Design review of a minibinder against a bacterial four helix bundle protein

The target is a bacterial four helix bundle protein: MLEVVEDRKALSFEDLEVWQKSFAASIVVHKQSLLFPKMEQYALADQIRRASKSICANIAEGFVKQRMSRAEFKRFLSMALGSANEMLVWLKYCLELKYIDDDLCQSLASEYSSICKMLNVLHTKA

The starting minibinder is: GEEDEEEDDEVFAAAFDFFIEIKQAYEEYKKSGGSKEELKEEVKEIFKDFLDFLDEKGAEDKEFVENLLVAFLEVEGITDVAELLKSLQ

Computed backbone of the complex, before any changes:
Amino acid sequence: MLEVVEDRKALSFEDLEVWQKSFAASIVVHKQSLLFPKMEQYALADQIRRASKSICANIAEGFVKQRMSRAEFKRFLSMALGSANEMLVWLKYCLELKYIDDDLCQSLASEYSSICKMLNVLHTKA
Amino acid sequence: GEEDEEEDDEVFAAAFDFFIEIKQAYEEYKKSGGSKEELKEEVKEIFKDFLDFLDEKGAEDKEFVENLLVAFLEVEGITDVAELLKSLQ
């Protein structure tokens, strides 16, 4: 009997803690960005939506590529790490401009700092 | 001599494959409420297969590849298993 695929699902990027953490944070960022002033919707709000989602996309791509190329894995992790660092900068602007409160900023900054550390470990060790 | 790039990629992919196998065992342990001792024995068996693979390939930097496997586990929050593997190195 073939193993029932549904009971033993192949591991995907969605099963990775670093991806799940990044995705959850990106959803929070997206929802908050919708409350920014209208002028920001294609400026800072658009930028943080793109950066936060880019982390997730690059982690997923790196995961797909890891079986074929160590160098490609490291390259996509480096791009994800870059986007995670961008989020730390953008959150400072969001706080200073009062688009998010201090509690949310601390929470999101903590999440993106953790993501940066996780990605850096994987990139350095690979 | 230096390892060729194809062997380096194959050894790198193995670390990830064995990480996947360990993560699946860990998830099944959590889901089923199984014995921690049984998990440890399964992980030791997987790790032995990994070390046998590295020996078969003549991997020159076994410590690097072992540390990579441990790093995957640590990042993914499977820290008890990561510590077990460190103790077996």

All structures and binding outcomes here are computed predictions rather than measurements.

Step 1 makes F16M in helix 1 of the starting binder. Basically, F16M pushes predicted binding upward. Phe16 lies against the target's Phe63 and Gln66, whereas Met16 keeps Gln66 and reaches Phe73. Elsewhere, binder Lys23 gains a hydrogen bond to the backbone of target Asp15, and binder Phe64 leaves target Ala126. A flexible, nonpolar chain may settle beside the target's aromatic rings more easily than another rigid ring. This variant becomes the current lead.

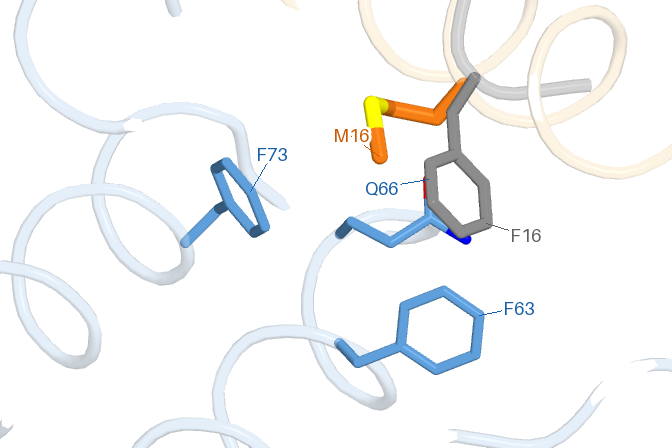
F16M beside target Phe63, Gln66 and Phe73, with the old side chain gray, the new one orange and target residues blue. Here and below, any dashes link polar atoms that lie close in one sampled model; a bond that most other predictions lack is treated as absent in the text.

Step 2 changes the same position with M16Q. Under M16Q, the modelled interface becomes far weaker. Met16 rests on the target's Gln66 and Phe73, but the variant has no reliable placement on the target. Glutamine is about as long as methionine, which suggests that its polar amide is what suits this site poorly. Met16 stays.

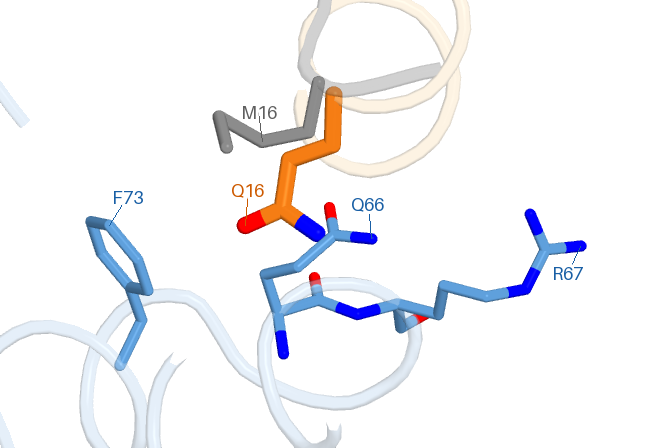
M16Q laid onto the earlier design's pose, near target Gln66, Arg67 and Phe73.

Step 3 makes I20F, one turn further along helix 1. The I20F variant is predicted to gain a great deal of affinity. Ile20 touches the target's Leu11 and Phe63, and Phe20 keeps these while adding Leu16. Binder Lys23 also meets target Leu16, although binder Asp17 loses its salt bridge to target Arg67. The larger ring probably covers this hydrophobic patch more fully. I20F is carried forward.

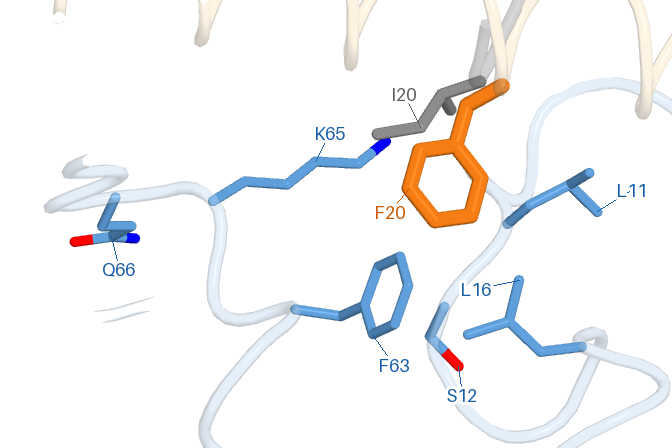
I20F with target residues including Leu11, Leu16 and Phe63.

Step 4 tries L68K+V75T in helix 3. Carrying these edits, the binder is expected to interact with the target far more weakly than the current lead does. Leu68 sits against the target's Lys125 and Ala126, and Val75 against its Met118, Val121 and Leu122. The variant yields no trustworthy bound structure. Lysine would bring a like charge toward target Lys125, and threonine a hydroxyl into a greasy patch, so either could be responsible. Neither is kept.

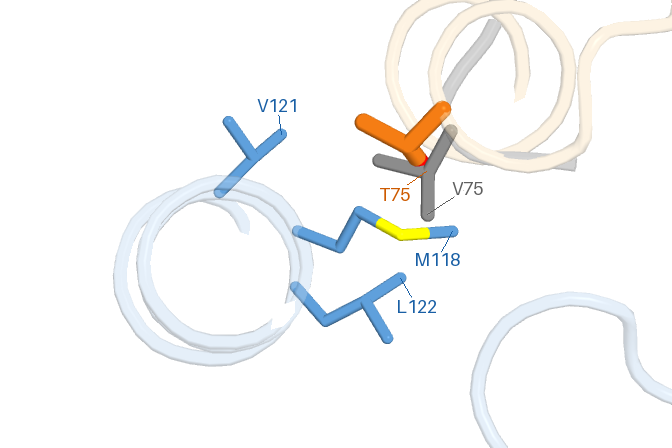
V75T laid onto the earlier design's pose, facing target Met118, Val121 and Leu122.

Step 5 pairs edits in helices 1 and 3, D9I+L68Q. The predicted outcome is a large loss of binding. In the current lead, Asp9 touches target Ser69 and hydrogen bonds to the backbone of target Arg70. Isoleucine's side chain cannot make that bond, while glutamine puts a polar group where Leu68 meets target Lys125 and Ala126. The variant cannot be placed with confidence, so these explanations remain inferences. Both edits are dropped.

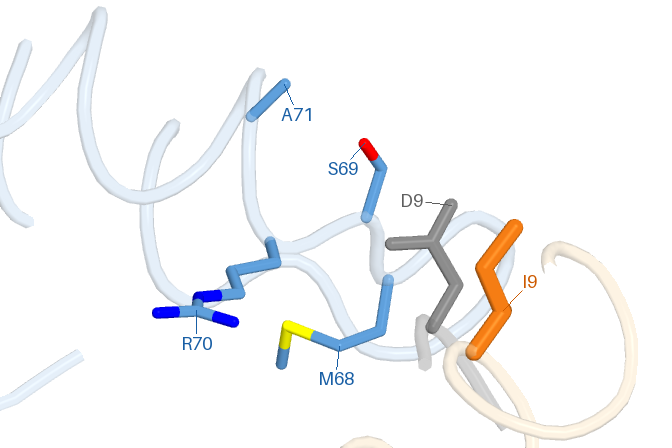
D9I laid onto the earlier design's pose, beside target Met68, Ser69, Arg70 and Ala71.

Step 6 tries F12Q+E76L, again in helices 1 and 3. The pair pushes computed binding sharply downward, leaving no dependable bound arrangement. Phe12 nestles among the target's Ser69, Arg70, Phe73 and Ala126. Glu76 lies along target Leu16 and Glu17 and hydrogen bonds to the backbone of Glu17 and Val18. Losing the aromatic surface, the hydrogen bonding group or both could explain the result. The current lead stands.

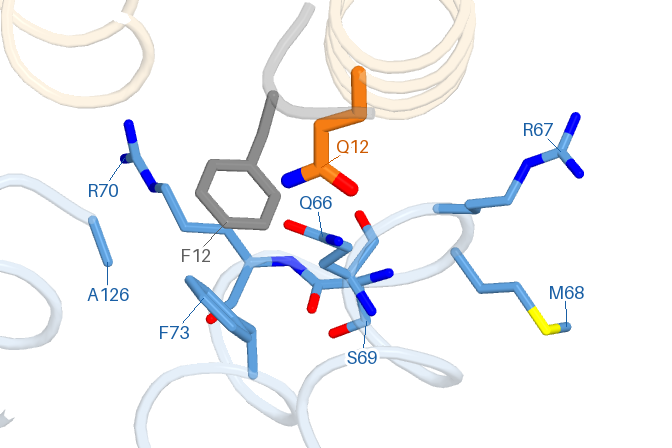
F12Q with target residues including Ser69, Arg70, Phe73 and Ala126.

Step 7 combines Q24G+F64K, in helices 1 and 3. Under these edits, the predicted interface becomes stronger. Gln24 hydrogen bonds to the backbone of target Lys9 and touches Leu11, while Gly24 only grazes the target's Arg8 and Leu11. Phe64 leans on target Arg70 and Ala126, while Lys64 makes no lasting contact. Binder Asp17 regains its salt bridge to target Arg67, and binder Asp9 leaves target Ser69. Since both edited positions give up contacts, the contacts do not readily explain the gain. Both edits join the current lead.

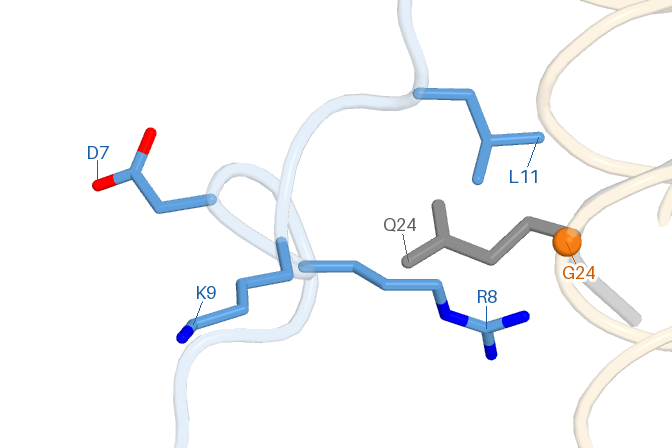
Q24G near target Asp7, Arg8, Lys9 and Leu11.

Step 8 makes K23L+E76Q+L85V, in helices 1, 3 and 4. This variant is expected to keep roughly the affinity of the current lead. Lys23 touches the target's Leu11, Asp15 and Leu16 and bonds to the Asp15 backbone, whereas Leu23 retains only Leu11. Gln76 shifts its position's backbone hydrogen bonds from target Glu17 and Val18 to Asp15 and Glu17, plausibly because an amide can donate as well as accept. Position 85 stays off the interface. The effects may be small or may cancel, and none of the edits is adopted.

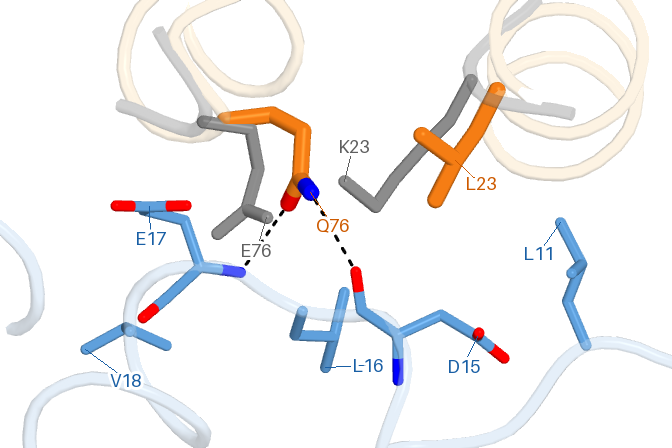
E76Q and K23L beside target Leu11, Asp15, Leu16, Glu17 and Val18.

Step 9 tries M16F+E76Q. Carrying this pair, the binder forms a weaker modelled interaction than the current lead. Met16 here touches target Phe63 and Gln66, while Phe16 touches Gln66 and Phe73. Gln76 bonds as in step 8. Binder Lys23 loses target Leu11 and its bond to the Asp15 backbone, and binder Ala13 leaves target Arg67. Step 1 makes the return to phenylalanine the likelier cause, though this step does not separate the edits. The pair is set aside.

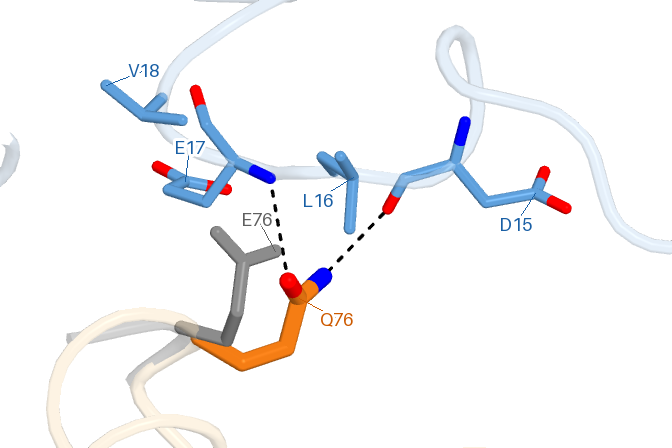
E76Q with target Asp15, Leu16, Glu17 and Val18.

Step 10 makes F20Y+V65E+E76Q. The computed outcome is a gain in binding, with the binder shifting on the target. In helix 3, Val65 has no regular partner, but Glu65 forms a salt bridge with target Arg70. Tyr20 keeps target Leu16 while giving up Leu11 and Phe63, and Gln76 again bonds to the backbone of target Asp15 and Glu17. Binder Lys23 gains a salt bridge with target Asp15, and binder Phe12 trades target Gln66 and Ala126 for Ser69. The new charge pairs may well help, but no edit is isolated. All three enter the current lead.

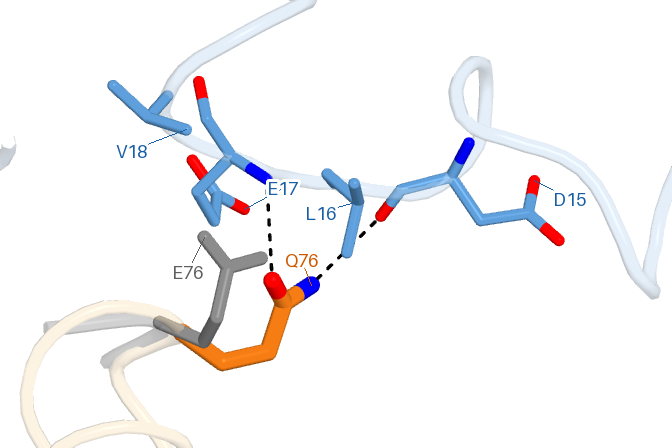
E76Q alongside target Asp15, Leu16, Glu17 and Val18.

Step 11 makes E65Y. Basically, E65Y pushes predicted binding far downward. Glu65 pairs with target Arg70, and with tyrosine there the binder finds no convincing position on the target. Loss of the charge may contribute, but earlier leads manage with an uncharged valine, so the ring's bulk may matter too. Glu65 stays.

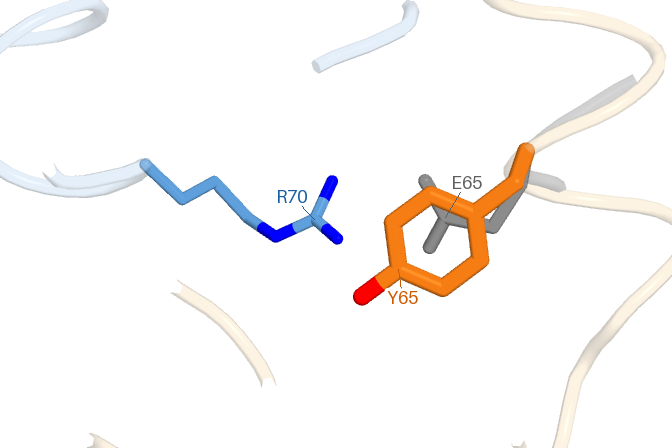
E65Y laid onto the earlier design's pose, next to target Arg70.

Step 12 makes K36E in helix 2. Under K36E, the modelled interface becomes neither appreciably stronger nor weaker. Neither side chain holds a contact with the target, which probably explains why reversing the charge matters so little. Lys36 is retained.

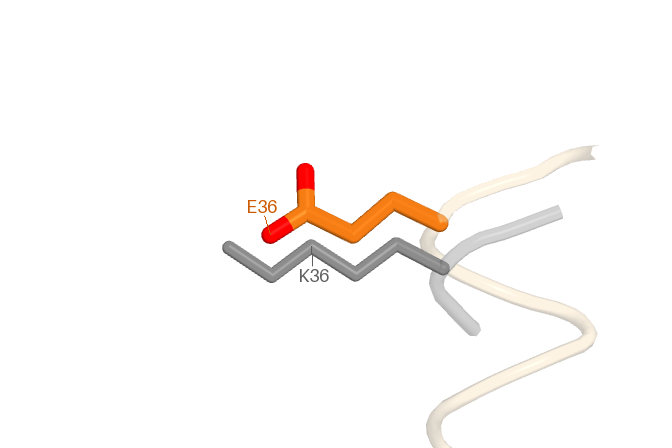
K36E, with no target residue close enough to be drawn.

Step 13 makes D49S, also in helix 2. The D49S variant is predicted to have about the same affinity as the current lead. Asp49 has no consistent target partner and Ser49 acquires none, so this charge seems dispensable for binding. The edit is not taken up.

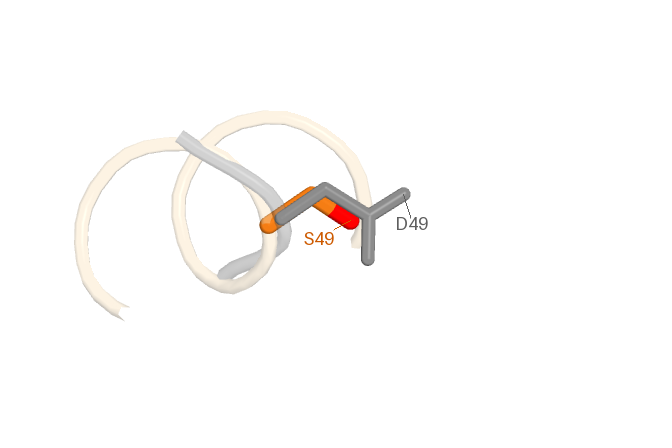
D49S, with no target residue near enough to show.

Step 14 makes F12I in helix 1. Carrying F12I, the binder is expected to hold the target far more weakly than the current lead does. Phe12 lies against the target's Ser69, Arg70 and Phe73, and the variant gives no reliable complex. Hydrophobicity alone appears insufficient here, since a shorter, branched side chain probably cannot replace the broad face of the ring. Phe12 stays.

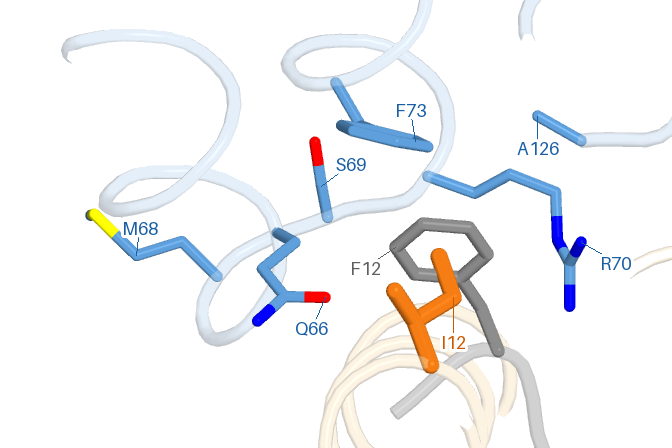
F12I among target residues including Ser69, Arg70 and Phe73.

Step 15 makes L51V in helix 2. The predicted outcome is no real change in binding. Neither leucine nor valine engages the target in a sustained way, and the binder apparently accommodates the smaller side chain. The current lead keeps Leu51.

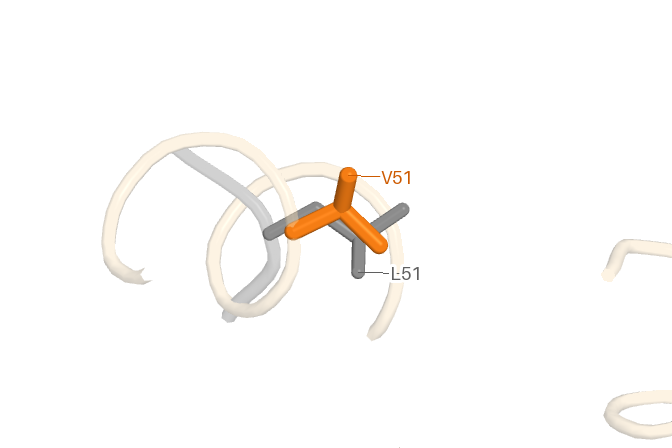
L51V, with no target residue within drawing range.

Step 16 combines Y20I+L68F+Q76Y. Together they push modelled binding steeply downward, and the binder moves on the target. Position 20 exchanges target Leu16 for Leu11, while Phe68 adds target Phe73 to Lys125 and Ala126. Tyr76 reaches target Leu11 and hydrogen bonds to Asp15, but lacks the backbone bonds of Gln76. Binder Met16 leaves target Phe63 and Phe73 for Gln66, and binder Phe19 leaves target Leu16. The new contacts seem not to make up for those lost, though no single edit can be blamed. All three are discarded.

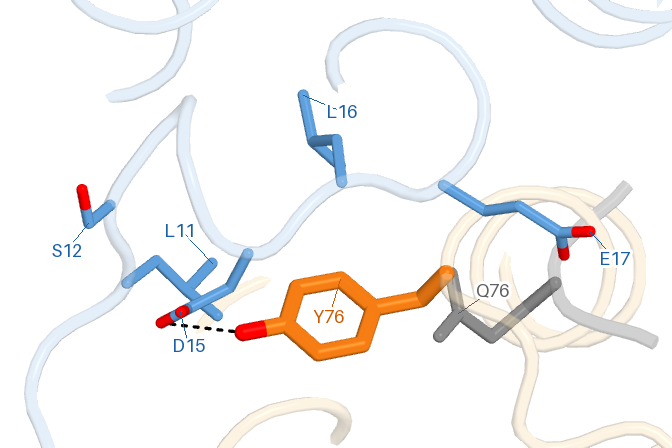
Q76Y with target Leu11, Ser12, Asp15, Leu16 and Glu17.

Step 17 tries Y20F+K62V. Under this pair, the predicted interface remains about as strong as before. Phe20 keeps the tyrosine's contact with target Leu16 and adds Phe63, while position 62 in helix 3 has no stable target contact in either form. This suggests that the tyrosine hydroxyl contributes little. The current lead is unchanged.

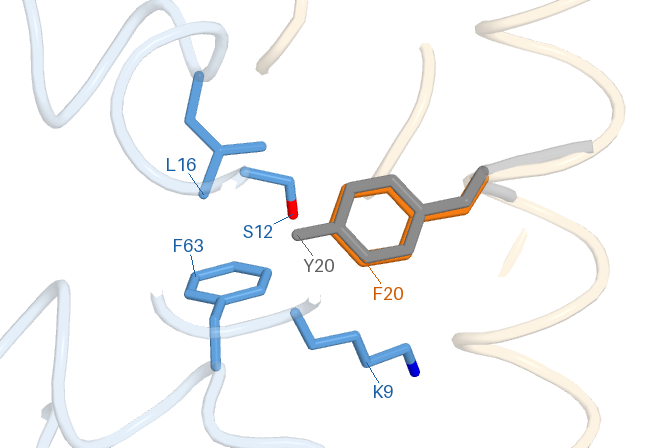
Y20F near target Lys9, Ser12, Leu16 and Phe63.

Step 18 makes Y20F+K31E+F72L. The variant is expected to roughly match the affinity of the current lead. Position 20 stays on target Leu16, and position 31 in helix 1 stays off the interface. In helix 3, Phe72 touches target Phe63, Phe73 and Leu122, and Leu72 keeps all but Phe73, which binder Met16 also loses. A smaller hydrophobic residue therefore seems tolerable at position 72, at least in this combination. The edits are not carried forward.

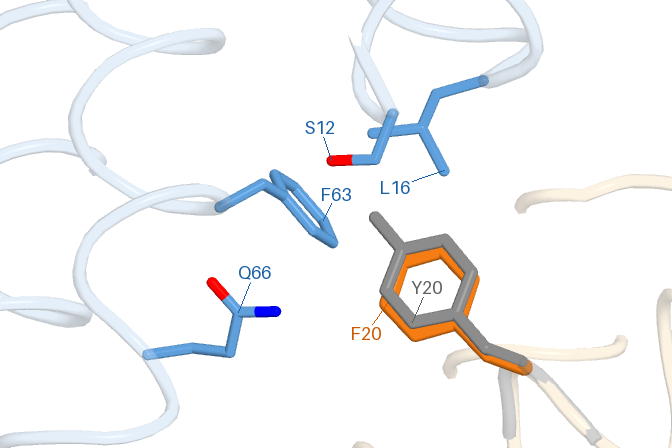
Y20F near target Ser12, Leu16, Phe63 and Gln66.

The best design overall is the lead from step 10, which differs from the start by F16M+I20Y+Q24G+F64K+V65E+E76Q. It is predicted to bind far better than the starting design, and its interface is modelled with confidence.

Its sequence is: GEEDEEEDDEVFAAAMDFFYEIKGAYEEYKKSGGSKEELKEEVKEIFKDFLDFLDEKGAEDKEKEENLLVAFLEVQGITDVAELLKSLQ

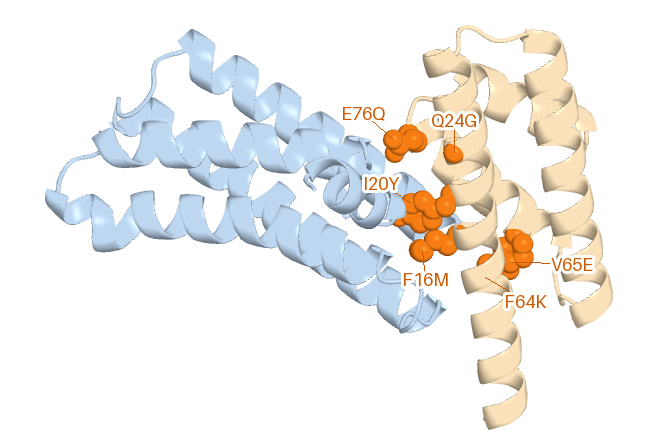
The whole final complex, with the target pale blue, the binder pale orange and side chains that differ from the start as orange spheres.

The predictions favor a binder that presents a largely hydrophobic face on helices 1 and 3. On helix 1, they favor phenylalanine at position 12 against target Arg70 and Phe73, methionine at 16 beside target Phe63 and Phe73, and either phenylalanine or tyrosine at 20, which joins binder Phe19 on target Leu16. On helix 3, nonpolar residues at 68, 71, 72 and 75 cover the target from Met118 to Ala126, with leucine apparently acceptable at 72.

Around this face, the favored design makes polar contacts. Glutamate or glutamine at binder position 76 hydrogen bonds to the target backbone around Glu17. Binder Asp8 and Glu65 pair with target Arg70, binder Asp17 with target Lys65, and binder Lys23 with target Asp15, though the separate worth of these pairs is uncertain. The helix 2 edits tried make little predicted difference.

The clearest things to avoid are isoleucine at binder position 12, glutamine at 16 and tyrosine at 65, each of which alone causes a large predicted loss. With less certainty, because the edits come in combinations, the predictions also disfavor polar side chains at 68 and 75, and replacements at 9 or 76 that give up hydrogen bonds to the target's backbone.